# A helical minibinder against a YcaO domain-containing protein

A leucine at the very end of the target chain was the landmark of this site, lying beside strands that mixed hydrophobic and charged side chains. The target was a YcaO domain-containing protein from Chromatiaceae, possibly a single domain of it.

Target sequence: MTSELLLHFEESLDAETREDLIARLADQLGVSAETHQSEKPHLMFLPTDPERSPPHRVLAAVREQGYHVRIVDL

Starting binder: SDKDESLLEVLKDYYKDPDKPIKAFEGYVKKLKKGSKDSIKAKKEFFRVLAEALGDEDILEELEDEENDSPEGLYRIFIRILKKLAMKQ

Here is the predicted structure of the unmutated complex.
Amino acid sequence: MTSELLLHFEESLDAETREDLIARLADQLGVSAETHQSEKPHLMFLPTDPERSPPHRVLAAVREQGYHVRIVDL
Amino acid sequence: SDKDESLLEVLKDYYKDPDKPIKAFEGYVKKLKKGSKDSIKAKKEFFRVLAEALGDEDILEELEDEENDSPEGLYRIFIRILKKLAMKQ
């Protein structure tokens, strides 16, 4: 089943940076290219596949790019 | 905690008038700290305030559907709320 993550970054992301990061994640982990774009500079919504792009792999890949990221959850 | 700070920032940034959403979040956190045994009920009460502040009757209807009374169902509704807050309308 597809799932969705909300990521919170300490860094401020502009639209170009978000698109570049999403493209890298798609190449690396198969994350969907159809991604809701947030106007908020610290947030990213990311549709993921539990088998190809489980949350821990997404976090690791984003952190490898130098970002300080967390999953927004309850 | 870190989770509390992230969601609080989302609520402050996303809602034009965040007072009720923030108070509801604080109430949710207090219930968990007191050892509430029904986290599903506490989440539904919180999400209801979020959906009411959005004015979204579809989400309110989903919250009352018992098929969604699971950790997975409530997470899906939570993400829908946040997406609606984040989308350009």

All structures and effects described here were computed, with each predicted complex scored at its interface, and none was measured.

In the starting model, binder L7, Y28, F46, F47 and F78 gathered around that leucine, target L74. Binder helix 1 ran past target R70, H8, L43 and K40, while helix 5 covered target E4, L6 and F45. All mutations were in the binder, and the start served as the first running best.

## Helices 1 and 5 along the strands

K83→S + M87→N was predicted to be neutral and was not kept. On helix 5, serine gave up the lysine's salt bridge to target E4, but stayed against F45 and reached H36. In the following loop, N87 only grazed target Q37, S38 and E39. The gains may have offset the loss.

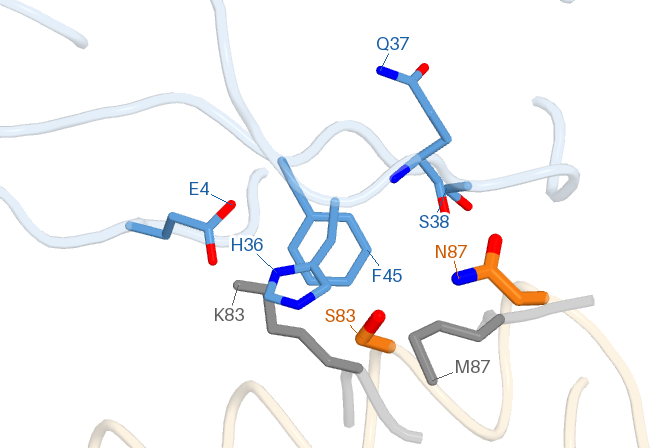
K83→S + M87→N near target E4, H36, Q37, S38 and F45, with old side chains gray, new ones orange and target residues blue. The close-ups each come from a single predicted structure, whose polar contacts are dashed; the text goes by what most predictions agree on, which may be fewer bonds.

The mutant S6→E + Y75→K + K83→R scored below the start. Binder S6 had rested on target H8, Y75 had hydrogen-bonded to the backbone of target E4, and K83 had paired with its carboxylate. The mutant could not be placed reliably, so the cause remained open.

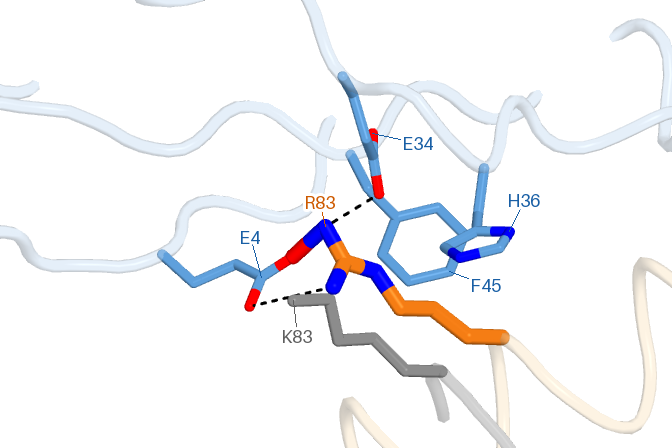
K83→R beside target E4, E34, H36 and F45.

S6→A + K43→M was predicted to boost binding greatly and became the running best. The binder shifted, and position 6 on helix 1 moved from target H8 to V72, a plausible partner for a methyl group, while binder D2 and E5 took over H8. On helix 3, M43 lost the lysine's faint contact with target L74. Alanine looked the likelier contributor, but neither mutation was tested alone.

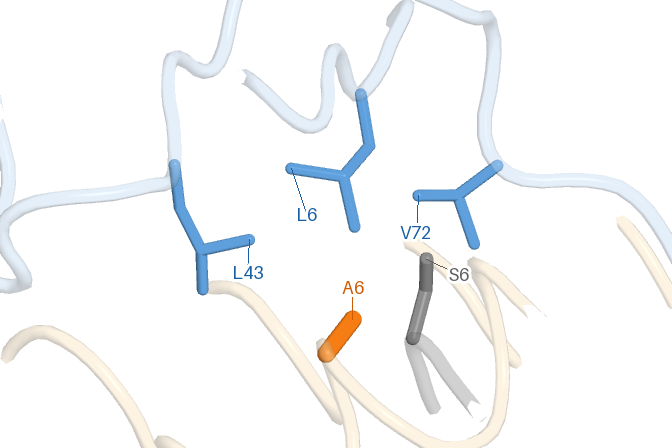
S6→A near target L6, L43 and V72, with the old binder laid onto the new pose.

K83→F alone was expected to reduce affinity sharply. The lysine had lain on target F45 and formed salt bridges to E4 and E34, which a phenyl ring cannot do. No dependable pose emerged, suggesting that this version of the binder relied on those charges.

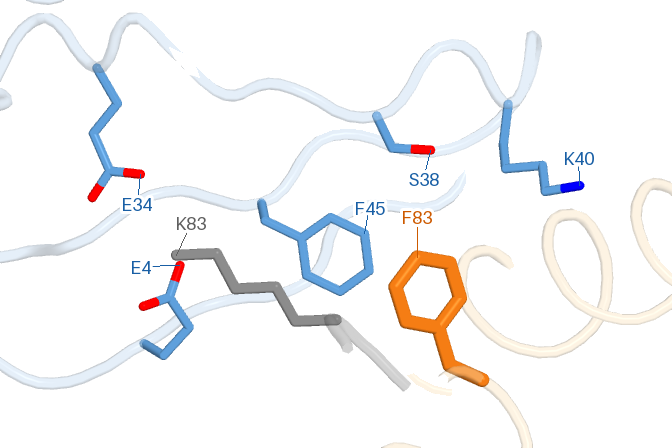
K83→F among target E4, E34, S38, K40 and F45, with the mutant laid onto the earlier pose.

D13→Q + F78→V + K83→Y scored far below the running best. It removed the charges that paired binder D13 with target K40 and binder K83 with target E4 and E34, and it shrank a helix 5 side chain touching target L74. With the mutant's placement uncertain, these losses could not be weighed separately.

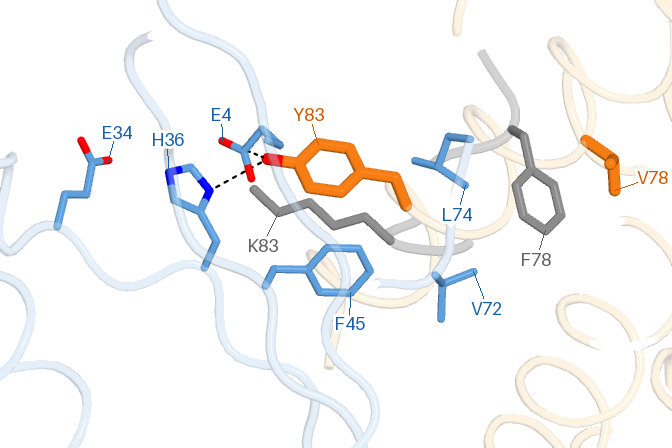
K83→Y and F78→V with target E4, E34, H36, F45, V72 and L74.

## The target's tail and the L6–F45 patch

D4→L + Y28→H + M43→K was expected to help and was carried forward. Binder D4 had lacked a steady partner, whereas in a shifted pose L4 lay against target L74 and made a main-chain hydrogen bond with D73. Removing an acid near D73 may have eased that approach. The restored K43 also met target L74, while position 28 on helix 2 made no lasting contact before or after.

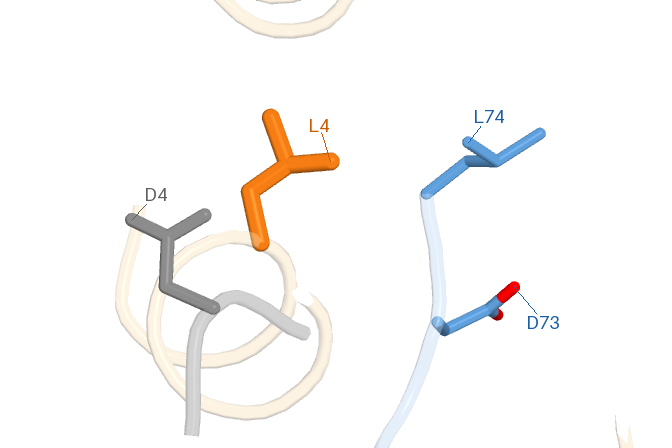
D4→L beside target D73 and L74, with the old binder superposed on the new pose.

L82→M was predicted to be beneficial and joined the running best. On helix 5, leucine had reached only target L6, but methionine spanned L6 and F45. Its longer, unbranched chain probably fitted this hydrophobic patch more closely. Binder Y14 also returned to target K40 and L43.

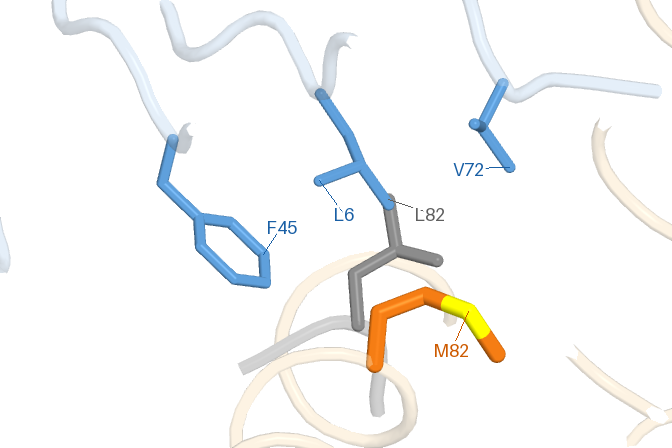
L82→M with target L6, F45 and V72.

The mutant A6→E + H28→Y + F47→L + K83→F scored above the running best and replaced it. E6 kept alanine's contacts with target R70 and V72 and added a hydrogen bond to H8. Y28 regained target L74, which position 47 on helix 3 still touched. F83 exchanged the salt bridge to target E4 for packing on H36, retaining F45, and binder A86 gained a main-chain hydrogen bond to target E39.

K83→F had scored poorly alone, and E6 had appeared in a lower-scoring mutant, so their value apparently depended on the surrounding sequence. No single mutation could take the credit.

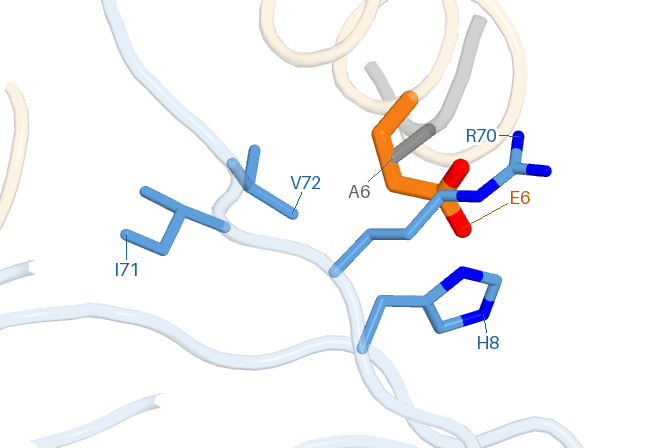
A6→E with target H8, R70, I71 and V72.

## Helix 1 beside target R70

D2→E + E6→D + L85→V was predicted to diminish binding severely. E2 and D6 each formed a salt bridge with target R70. The shorter D6 still hydrogen-bonded to target H8 but no longer packed against it or V72, and V85 on helix 5 lost a glancing contact with target K40. The added ion pairs seemingly could not replace the lost packing.

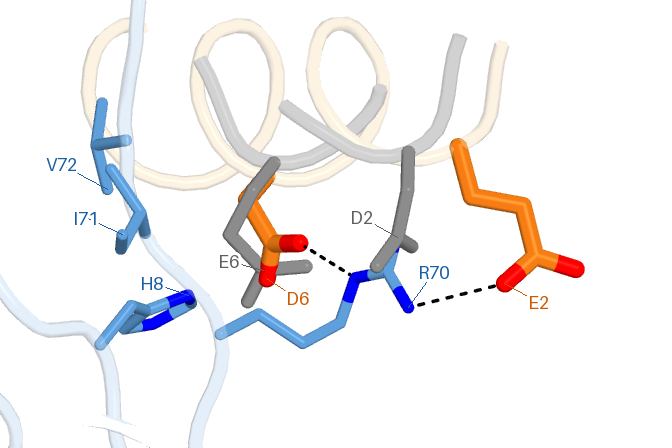
E6→D and D2→E near target H8, R70, I71 and V72.

## The pocket around target L74

F46→I was expected to hurt badly. The phenylalanine on helix 3 had pressed against target L74, which isoleucine scarcely reached, and binder E6 also lost target H8. Hydrophobicity alone seemed insufficient without the reach of the ring.

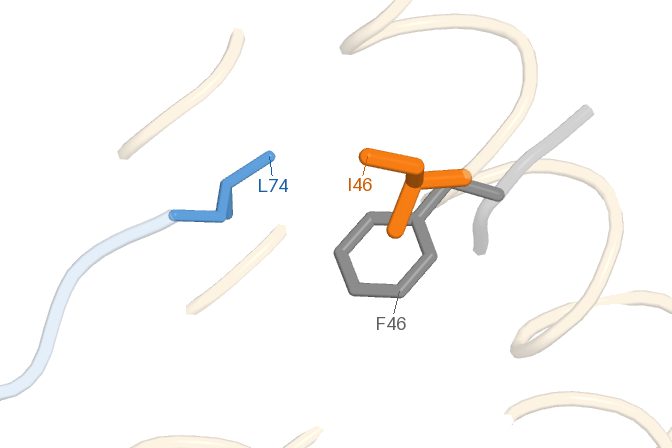
F46→I beside target L74.

K43→M + E62→D scored far below the running best, although M43 had earlier been part of a large gain. Methionine touched target L74 as lysine had, and position 62 on helix 4 stayed out of the interface. Binder A86 and K88 lost their hydrogen bonds to target E39, but the local contacts did not explain the drop.

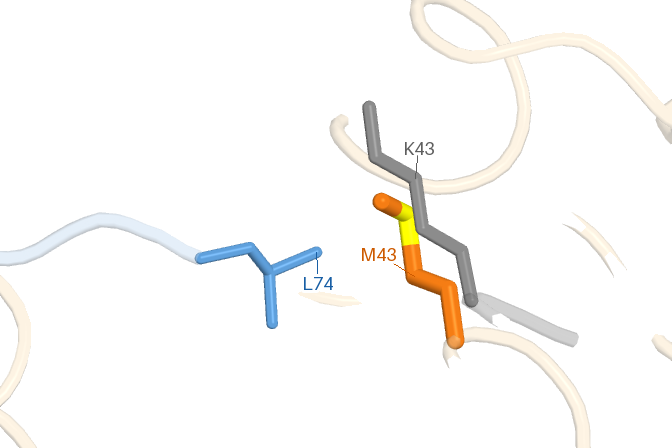
K43→M next to target L74.

Y28→M was predicted to be strongly deleterious. Both side chains contacted target L74, though binder K3 left target I71 and binder K88 no longer packed on target E39. A flexible chain may have supported the pocket less well than a rigid ring.

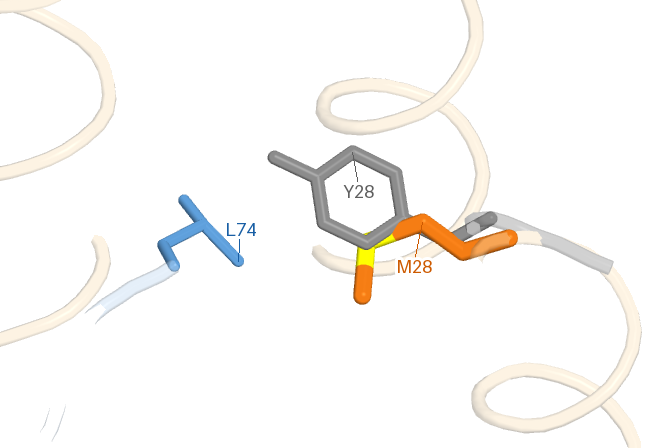
Y28→M with target L74.

A large loss of affinity was expected for L4→M + Y14→L + Y28→M. M4 lost leucine's light touch on target D73 and L74, and M28 no longer held L74. On helix 1, Y14 had covered target K40 and L43, whereas L14 merely brushed K40. Since Y28→M was costly alone, the share of the other mutations was unclear.

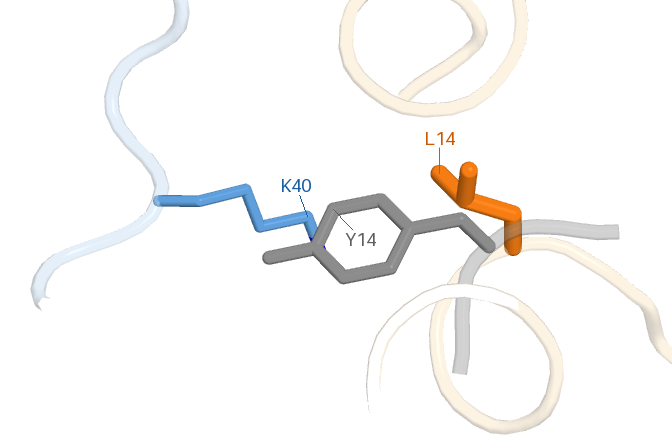
Y14→L near target K40, with the old binder overlaid on the new pose.

The Y28→W mutant scored far below the running best. Tryptophan kept the contact with target L74, but binder K3, E6 and M87 came away from target I71, V72 and E39, respectively. The larger ring may have nudged the binder out of register, implying that shape mattered beyond aromaticity.

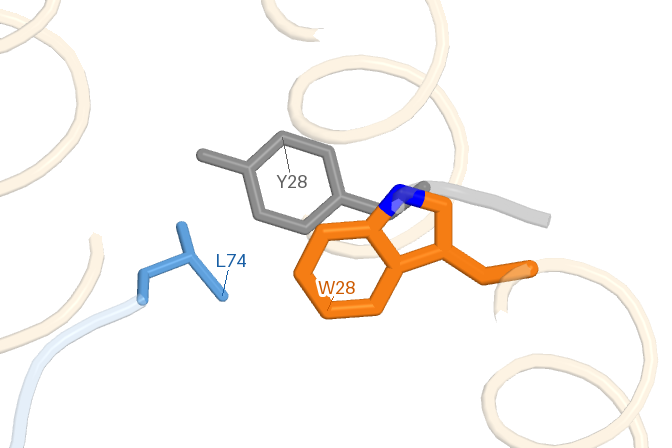
Y28→W alongside target L74.

## The surface around target H8 and V72

D2→Y + E6→K + M82→I was expected to reduce affinity greatly. Y2 gained a hydrogen bond to target R70, but K6 lost the bond to H8 and the contact with V72, and brought a positive charge beside R70. The β-branched I82 touched target L6 without reaching F45, much as leucine had just before methionine replaced it. Either loss could have contributed.

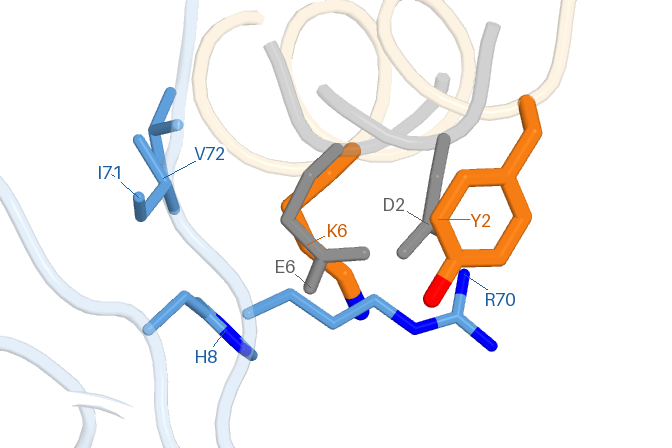
E6→K and D2→Y with target H8, R70, I71 and V72.

For E6→F + K43→Y + F78→K, the prediction was much diminished binding. In a shifted pose, F6 left target H8 and R70 for the hydrophobic surface of L6, L43, V72 and L74, while Y43 only skimmed L74. K78 formed a salt bridge with target D73 but lost the phenylalanine's contact with V72. A charge in the pocket and a bulky ring on helix 1 may both have unseated the binder.

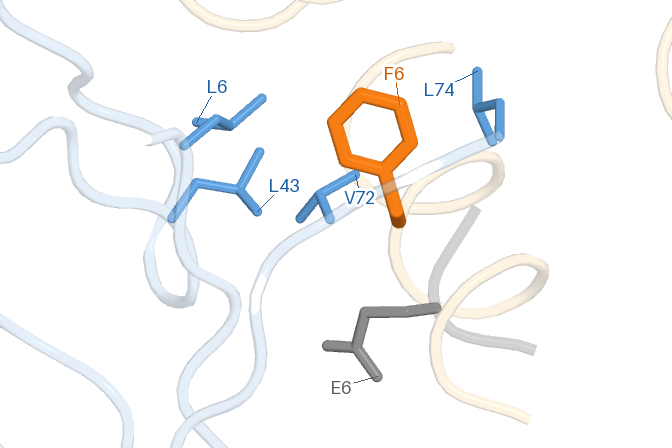
E6→F among target L6, L43, V72 and L74, with the old binder laid onto the new pose.

## The interface as a whole

The best design overall was the mutant made by A6→E + H28→Y + F47→L + K83→F. It scored far above the start, had a confidently predicted interface, and differed from the start by D4→L + S6→E + F47→L + L82→M + K83→F.

Final binder: SDKLEELLEVLKDYYKDPDKPIKAFEGYVKKLKKGSKDSIKAKKEFLRVLAEALGDEDILEELEDEENDSPEGLYRIFIRIMFKLAMKQ

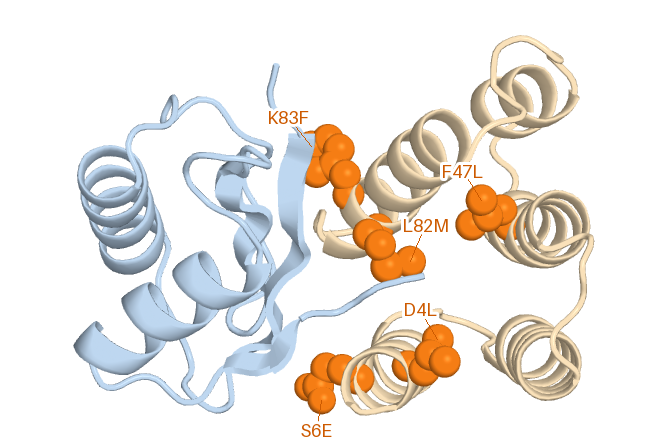
The whole final complex, with the target pale blue, the binder pale orange and side chains that differ from the start as orange spheres.

The predictions favored enclosing target L74 with binder Y28, K43, F46, L47 and F78, with the clearest evidence for tyrosine at 28 and phenylalanine at 46. On helix 5, they favored a flexible methionine at 82 spanning target L6 and F45. Position 83 accepted phenylalanine only alongside other mutations, in a design whose nearby backbone bonded to target E39. On helix 1, the preferred arrangement had glutamate at 6 reaching target H8, R70 and V72, and Y14 covering target K40 and L43.

The predictions argued against isoleucine at binder position 46 and methionine or tryptophan at 28. Less directly, the combined mutants disfavored aspartate, lysine or phenylalanine at 6, a small or charged residue at 78, and salt bridges gained at the expense of close packing.